A surface built from β-strands and loops asks a binder to do several things at once: cover exposed tyrosines and aliphatic side chains, accommodate the charged residues among them, and replace the water that hydrogen-bonds to the backbone. The target here, immunity protein Imm1 from Actinokineospora, presents such a site.

Target sequence: MISVKAYYGREPQILRTHDDVVSFLESVRVDSESLGYPIMTLWYVNGDEHTPEFGVGVNSDLGALSYSGRLYPGIWFSSGDVDVRGDDVLSYDYQGSEMPVPVRGEIPYADVLDAAVEFFRLDGDRPMSVRWQKLVR

The starting design is a helical minibinder of 74 residues: MVTEEEAIEALRNFVKKLKAQGFDLDSIANFKRKVYRKPGNGDEEAELIQYLFENYSSGEILDIIEEIEEELEE

Structure prediction before any mutation:
């Protein structure tokens, strides 16, 4: 069983169980709603930042995922259903900074949560329960 | 058009600046926070470094940062 170091707020948090994932993301969701902006967190397996980086973002009843690992060159985002907004980008708050996230990358929060649990089950490999798109400029 | 060579040189210069300011570069998560602070705002170095995020894994970028730090100590 792996553990995950999640960067959010002043101190990173250690997630070890399904319940830890659920509680953490619900607290991020509450904070996002209270503060009025989407929030991104960055996750690393066993605190090893040479492992793939998994971004888990929350935006009320939506969210977004990112993945950056050796087996998937570049940075990949979750891919939601076709959106009439085109190629627009949203700013998710990452520790007080602006991480750009494609609007087309937003998916239901329930899917974000399921994928985060899957990340643990796959020992940090990229979740397969969502579709992925490569960010290209 | 951004080239890999330009992006790596921008990364080198940015690392030098952060080290001169006393920032600890042990964490790619913290490094990204510094880069994202200026996304798309006309900061050429930050824009060039974001090219690396689009083309390399985070671990590879951290490896490159570590190599740059080693060079600066020589």
């Amino acid at each position: 069983m792996i553990s995950v170091k999640a960067y959010y707020g002043r101190e990173p948090q250690i997630l070890r169980t399904h319940d830890d994932v659920v509680s953490f993301l619900e607290s991020v969701r509450v904070d996002s709603e209270s503060l009025g902006y989407p929030i991104m967190t960055l996750w690393y397996v066993n605190g090893d930042e040479h492992t793939p980086e998994f971004g888990v973002g929350v935006n009320s009843d939506l969210g977004a995922l990112s993945y950056s690992g050796r087996l998937y060159p570049g940075i990949w985002f979750s891919s939601g259903d076709v959106d009439v907004r085109g190629d627009d980008v949203l700013s998710y708050d990452y520790q007080g900074s602006e991480m750009p996230v494609p609007v087309r990358g937003e998916i239901p929060y329930a899917d974000v949560l399921d994928a985060a649990v899957e990340f643990f089950r796959l020992d940090g490999d990229r979740p397969m329960s969502v579709r992925w798109q490569k960010l290209v400029r | 058009m951004v080239t890999e060579e330009e992006a790596i040189e921008a990364l080198r210069n940015f690392v030098k600046k952060l080290k001169a300011q006393g920032f600890d570069l042990d964490s790619i998560a913290n490094f990204k926070r510094k880069v994202y602070r200026k996304p798309g705002n006309g900061d050429e170095e930050a824009e060039l470094i974001q090219y690396l995020f689009e083309n390399y894994s985070s671990g590879e970028i951290l490896d490159i940062i570590e190599e740059i730090e080693e060079e600066l100590e020589e």

All structures and effects come from comparing modelled complexes, and none is measured. Each mutant is made from the working design, the best one so far, and judged against it. Substitutions are always in the binder.

## Mutant 1: E66K

E66K, in helix 4, is predicted to destabilize the complex severely. The glutamate only grazes target H50, yet with lysine the model cannot place the binder reliably. So slight a contact does not explain the loss.

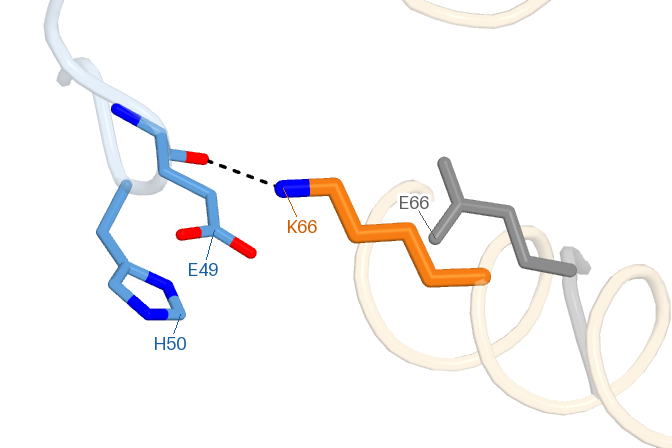
E66K beside target E49 and H50, with the old side chain gray, the new one orange and the target's residues blue. These views use one predicted model apiece and draw its polar contacts as dashes; the text goes by what most predictions agree on, which may be fewer bonds.

## Mutant 2: Y56M

With Y56M, in the loop before helix 4, predicted binding is essentially unchanged. The tyrosine brushes target S68 and G74, while the methionine makes a backbone hydrogen bond to G74, a contact that needs no particular side chain. The substitution is not kept.

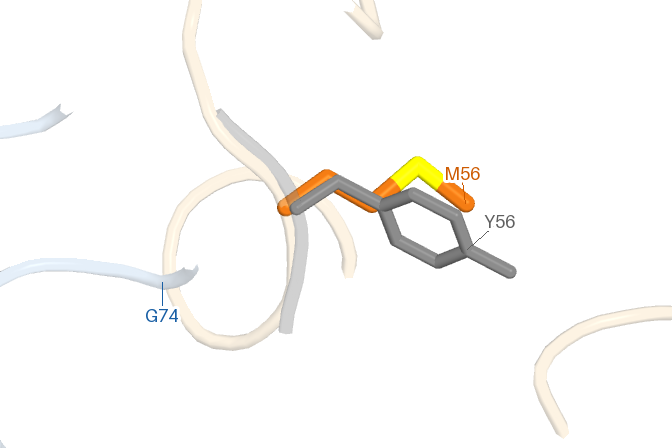
Y56M beside target G74.

## Mutant 3: R33Y, Y36N, P39D, Q50A

Combining R33Y, Y36N and P39D in helix 2 with Q50A in helix 3 is computed to be very unfavorable. The three original helix 2 residues lie along target Y94, Q95 and S97 to P100, and binder Q50 skims target R137. No dependable pose remains. Lost aromatic packing or a new acid near target E98 could be responsible.

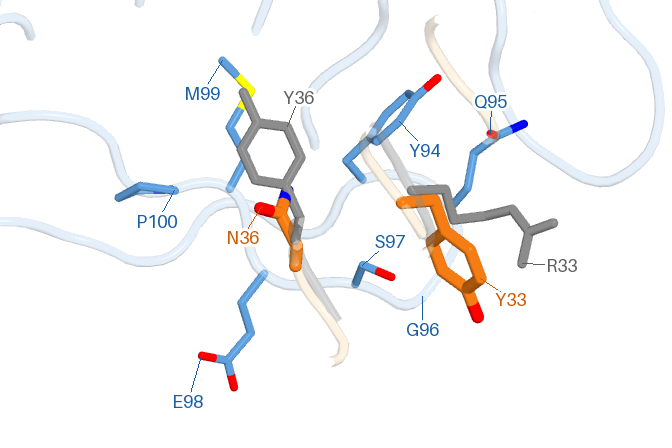
Y36N and R33Y laid onto the working design's pose, along target Y94 to P100.

## Mutant 4: S58G

S58G, at the start of helix 4, greatly reduces predicted binding. The serine hydrogen-bonds to target E53 and, through its backbone, to target S68. With glycine the binder's placement is uncertain, probably because the hydroxyl is gone and the backbone is more flexible.

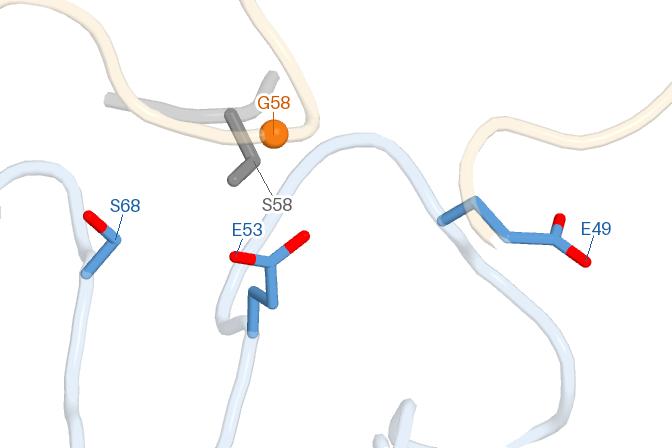
S58G with target E49, E53 and S68.

## Mutant 5: R33N, E54K

The mutant carrying R33N in helix 2 and E54K in helix 3 is less likely to bind, by the model. Binder R33 rests against target Y94 and Q95, and binder E54 forms a salt bridge with target R137. The mutant has no clear pose. Asparagine may fall short and lysine may repel R137, but the two effects are not separated.

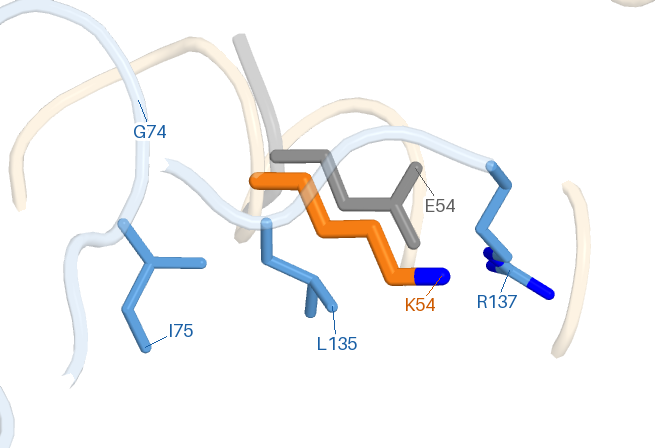
E54K laid onto the working design's pose, near target I75, L135 and R137.

## Mutant 6: A29K, K32N, Y36R, E54N

A29K, K32N and Y36R in helix 2, together with E54N, are predicted to be very harmful. Beforehand, binder A29 tucks against target Y7 and Y44, binder Y36 covers target E98 to P100, and binder K32 and E54 pair with target E53 and R137. Removing both salt bridges while putting charge at two packing sites plausibly explains why no convincing complex forms.

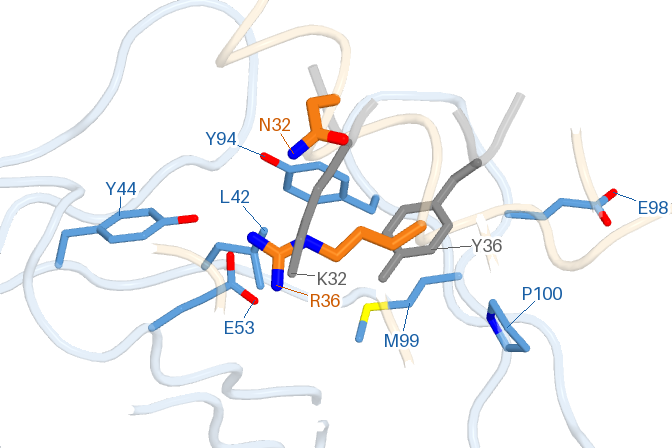
Y36R and K32N laid onto the working design's pose, near target Y44, E53 and E98 to P100.

## Mutant 7: E47N, Y56N, S58H, G59L

Predicted binding is reduced by E47N, Y56N, S58H and G59L, which run from helix 3 into helix 4. Of the original residues, only S58 is firmly engaged, with target E53 and S68. The new pose is unresolved. Histidine and leucine may crowd a close approach, though no substitution is isolated.

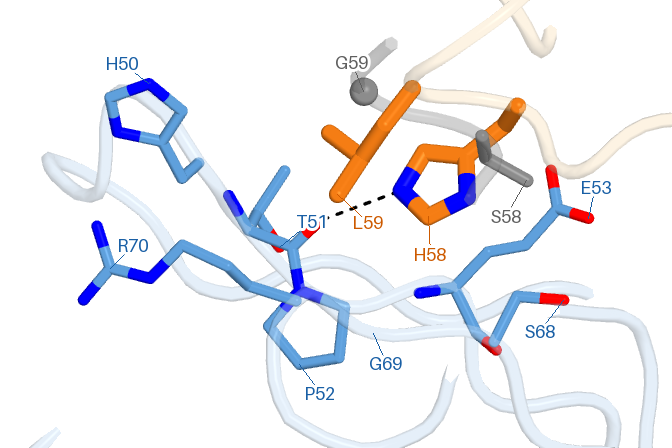
S58H and G59L with target H50, E53 and S68.

## Mutant 8: N30T, F53Y, S58H, D63Q

N30T, F53Y, S58H and D63Q, spread over helices 2 to 4, are predicted to strongly destabilize the complex. Binder N30 and F53 make only glancing contacts, whereas S58 and D63 hydrogen-bond to target E53 and H50. Disturbing those bonds may be why the model finds no trustworthy arrangement.

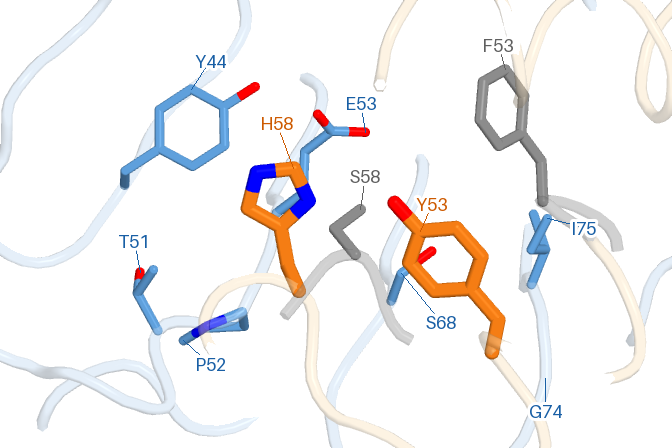
S58H and F53Y with target E53, S68, G74 and I75.

## Mutant 9: I28Y, Y36H, E47K, N55Y

I28Y and Y36H in helix 2, with E47K and N55Y in helix 3, make the design far less likely to bind, by the model. Binder I28 sits against target Y44 and E49, and binder Y36 against target E98 to P100, while the other two hardly engage. The binder no longer docks reliably, perhaps because both packing side chains change shape.

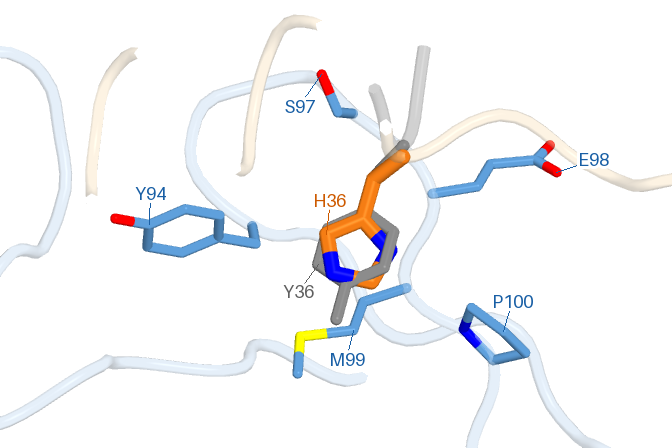
Y36H with target Y94 and S97 to P100.

## Mutant 10: E54Q, N55I

With E54Q and N55I, at the end of helix 3, predicted binding is greatly improved. Position 54 trades its salt bridge with target R137 for a hydrogen bond to that residue's backbone. Binder I55, F53 and R37 gain backbone-to-backbone bonds with target G74, I75 and E98, respectively, and binder K38 bonds to target S97. Closer backbone pairing seems to outweigh the lost charge pair, though neither substitution can be credited alone. This becomes the working design.

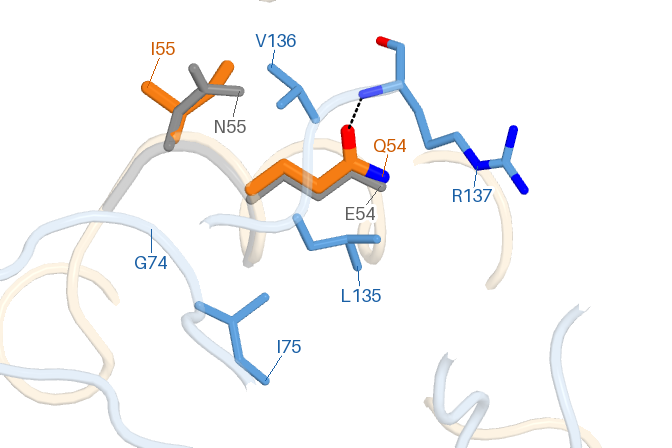
E54Q and N55I with target G74, I75 and L135 to R137.

## Mutant 11: N30E

N30E, in helix 2, is computed to be unfavorable. The asparagine lightly touches target Y7 and Q95. The glutamate leans on Y7, and binder Y36 gains contact with target S97. The cost may lie in partly burying a carboxylate without a positive partner.

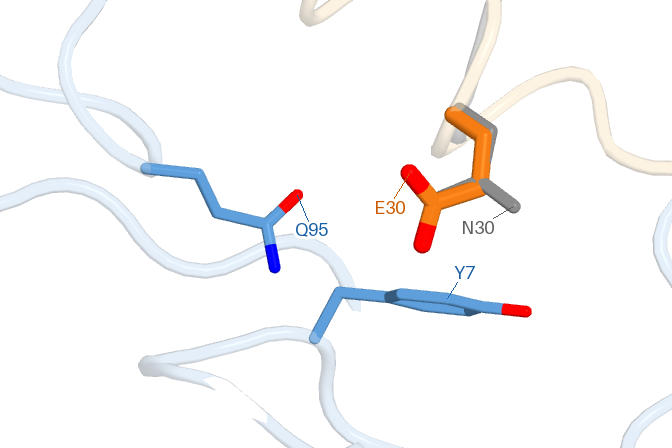
N30E with target Y7 and Q95.

## Mutant 12: D63E, E66D

Swapping two helix 4 acids, D63E and E66D, sharply reduces predicted binding. Both original residues hydrogen-bond to target H50 in the working design, and the mutant cannot be placed with confidence. Since charge is conserved, side-chain reach or helix preference is the likelier cause.

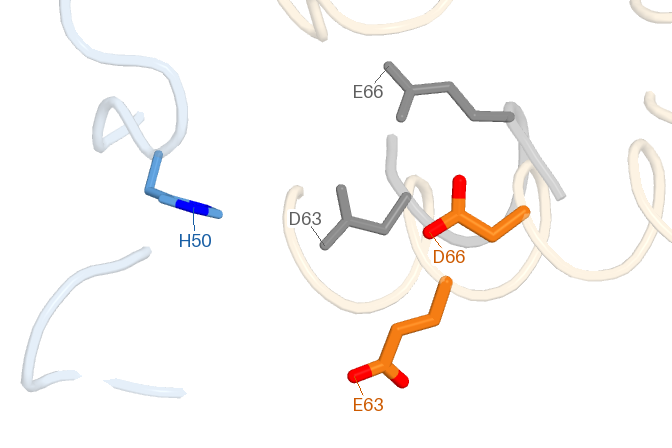
D63E and E66D beside target H50.

## Mutant 13: A29E

A29E, in helix 2, is predicted to be highly harmful. Like the alanine, the glutamate contacts target Y7 and Y44, and its side chain adds hydrogen bonds to target Y44 and Y94. However, the binder shifts: its R33 leaves target Y94 and S97 for Y7 and R10, and its Y36 slips from target E98 to S97. The new bonds apparently cannot repay forcing a larger, charged group among tyrosines and near target E49.

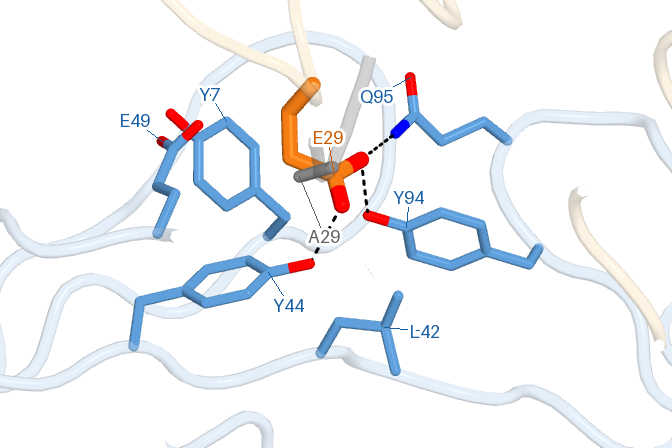
A29E among target Y7, Y44, E49 and Y94.

## Mutant 14: R37L, L62E

R37L in helix 2 and L62E in helix 4 are together computed to be strongly unfavorable. Binder R37 shares a backbone hydrogen bond with target E98, and binder L62 lies against target E49 and H50. The mutant lacks a settled pose. Repulsion between the new glutamate and E49 is plausible, but R37L may contribute too.

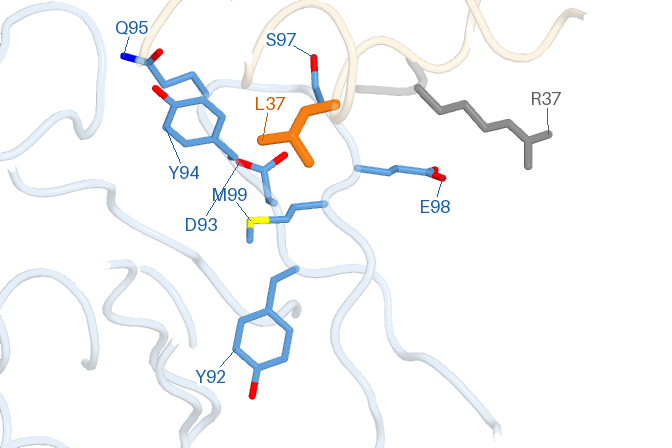
R37L laid onto the working design's pose, near target Y94, Q95, S97 and E98.

## Mutant 15: Q54Y

Q54Y, in helix 3, is predicted to stabilize the complex. The glutamine's hydrogen bond to the target R137 backbone gives way to packing against target I75, L135 and R137, and binder Y51 also reaches R137. A broad ring probably suits this partly nonpolar patch. The mutant becomes the working design.

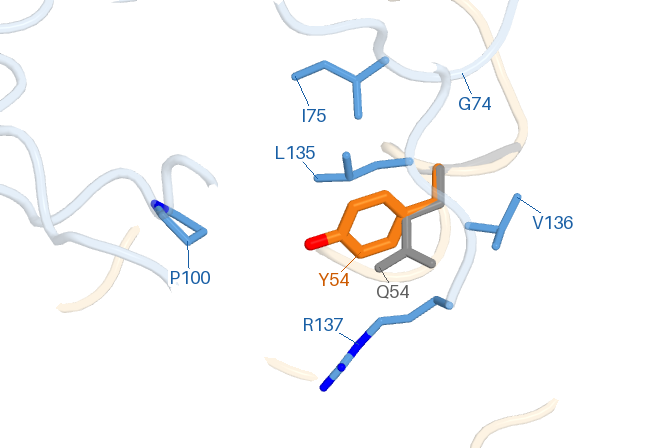
Q54Y with target I75, L135 and R137.

## Mutant 16: Y56S, E66S

Predicted binding is much reduced by Y56S in the loop and E66S in helix 4. By now binder Y56 pairs its backbone with target G74, and binder E66 bonds to target H50. With two serines the pose is uncertain. A looser loop or a lost bond to H50 could account for this.

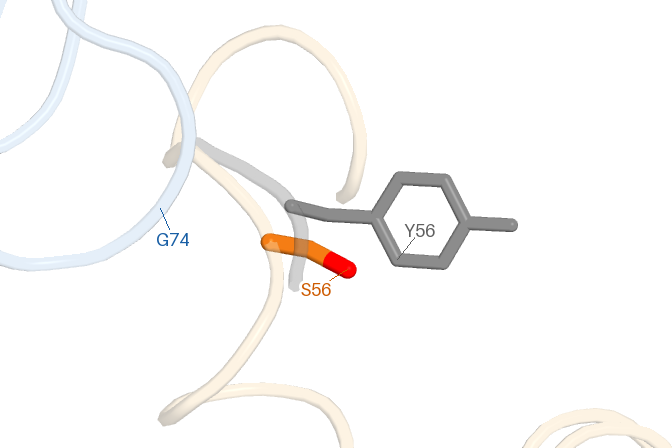
Y56S beside target G74.

## Mutant 17: N41Q

N41Q, in helix 2, is predicted to be harmless but brings no gain. Neither amide makes lasting contact with the target, which fits the neutral result. The working design stays as it is.

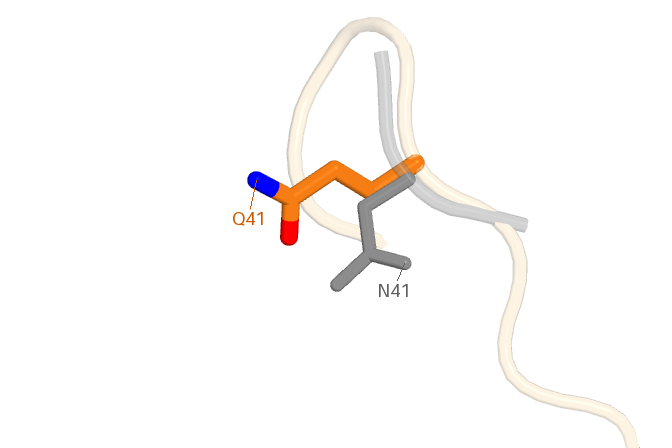
N41Q, with no target residue near enough to draw.

## Mutant 18: P39A, I61V, L62H, E66K

P39A in helix 2, combined with I61V, L62H and E66K in helix 4, is predicted to be helpful. Position 39 stays at the fringe, and position 61 stays out of contact. Binder H62 keeps the leucine's contact with target H50 but not E49, and K66 gives up the bond to H50.

The binder also shifts. Its S27 and I28 lose hydrogen bonds to target E49, and I28 leaves target Y44. In exchange, binder N30 and R33 engage target Y7, and binder K32 meets target L42. The gain may come from this reseating, and all four substitutions are kept. E66K alone is very unfavorable in the starting design's prediction, so its effect appears to depend on context.

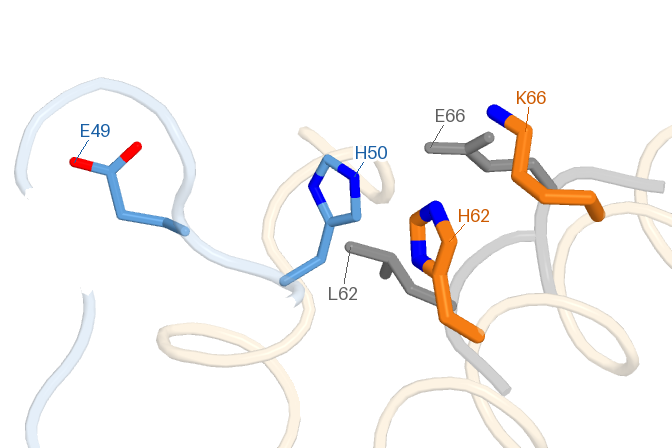
L62H and E66K with target E49 and H50.

## The final design

Mutant 18 is the best overall, with predicted binding greatly improved over the start and a confidently modelled interface. It carries P39A, E54Y, N55I, I61V, L62H and E66K.

Final sequence: MVTEEEAIEALRNFVKKLKAQGFDLDSIANFKRKVYRKAGNGDEEAELIQYLFYIYSSGEVHDIIKEIEEELEE

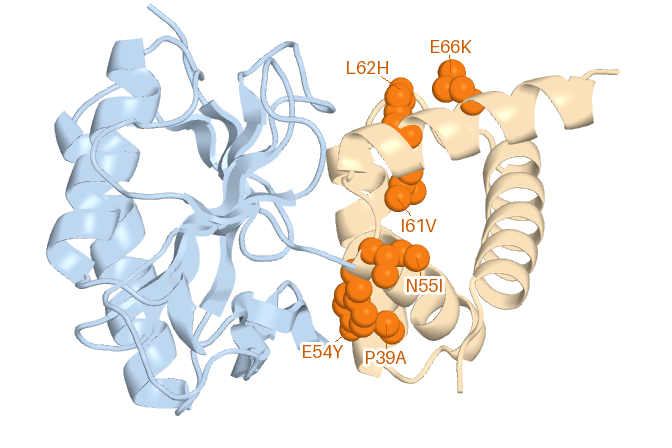
The whole final complex, with the target pale blue, the binder pale orange and side chains that differ from the start as orange spheres.

## What the target wants

In helix 2, the predictions favor a small residue at position 29 against target Y7 and Y44, and a neutral amide at 30 beside Y7. Glutamate is disfavored at both. The best design also keeps K32 paired with target E53, R33 against target Y7 and Q95, and an aromatic Y36 on target Y94 and M99, although these three are only tested in combinations.

At the end of helix 3, the predictions favor uncharged residues, with tyrosine at 54 and isoleucine at 55. In the final pose, Y54 lies on target P100 and bonds to the target E98 backbone, while I55 and Y56 meet target R137. In helix 4, the model prefers a small hydroxyl side chain at 58 for target E53, and accepts leucine or histidine at 62 against target H50.

The predictions argue against stripping the hydroxyl from position 58, adding acids near the target's tyrosines or E49, and replacing several well-engaged residues at once. Extra hydrogen bonds do not guarantee better predicted binding, so each substitution is best judged by how the whole binder sits.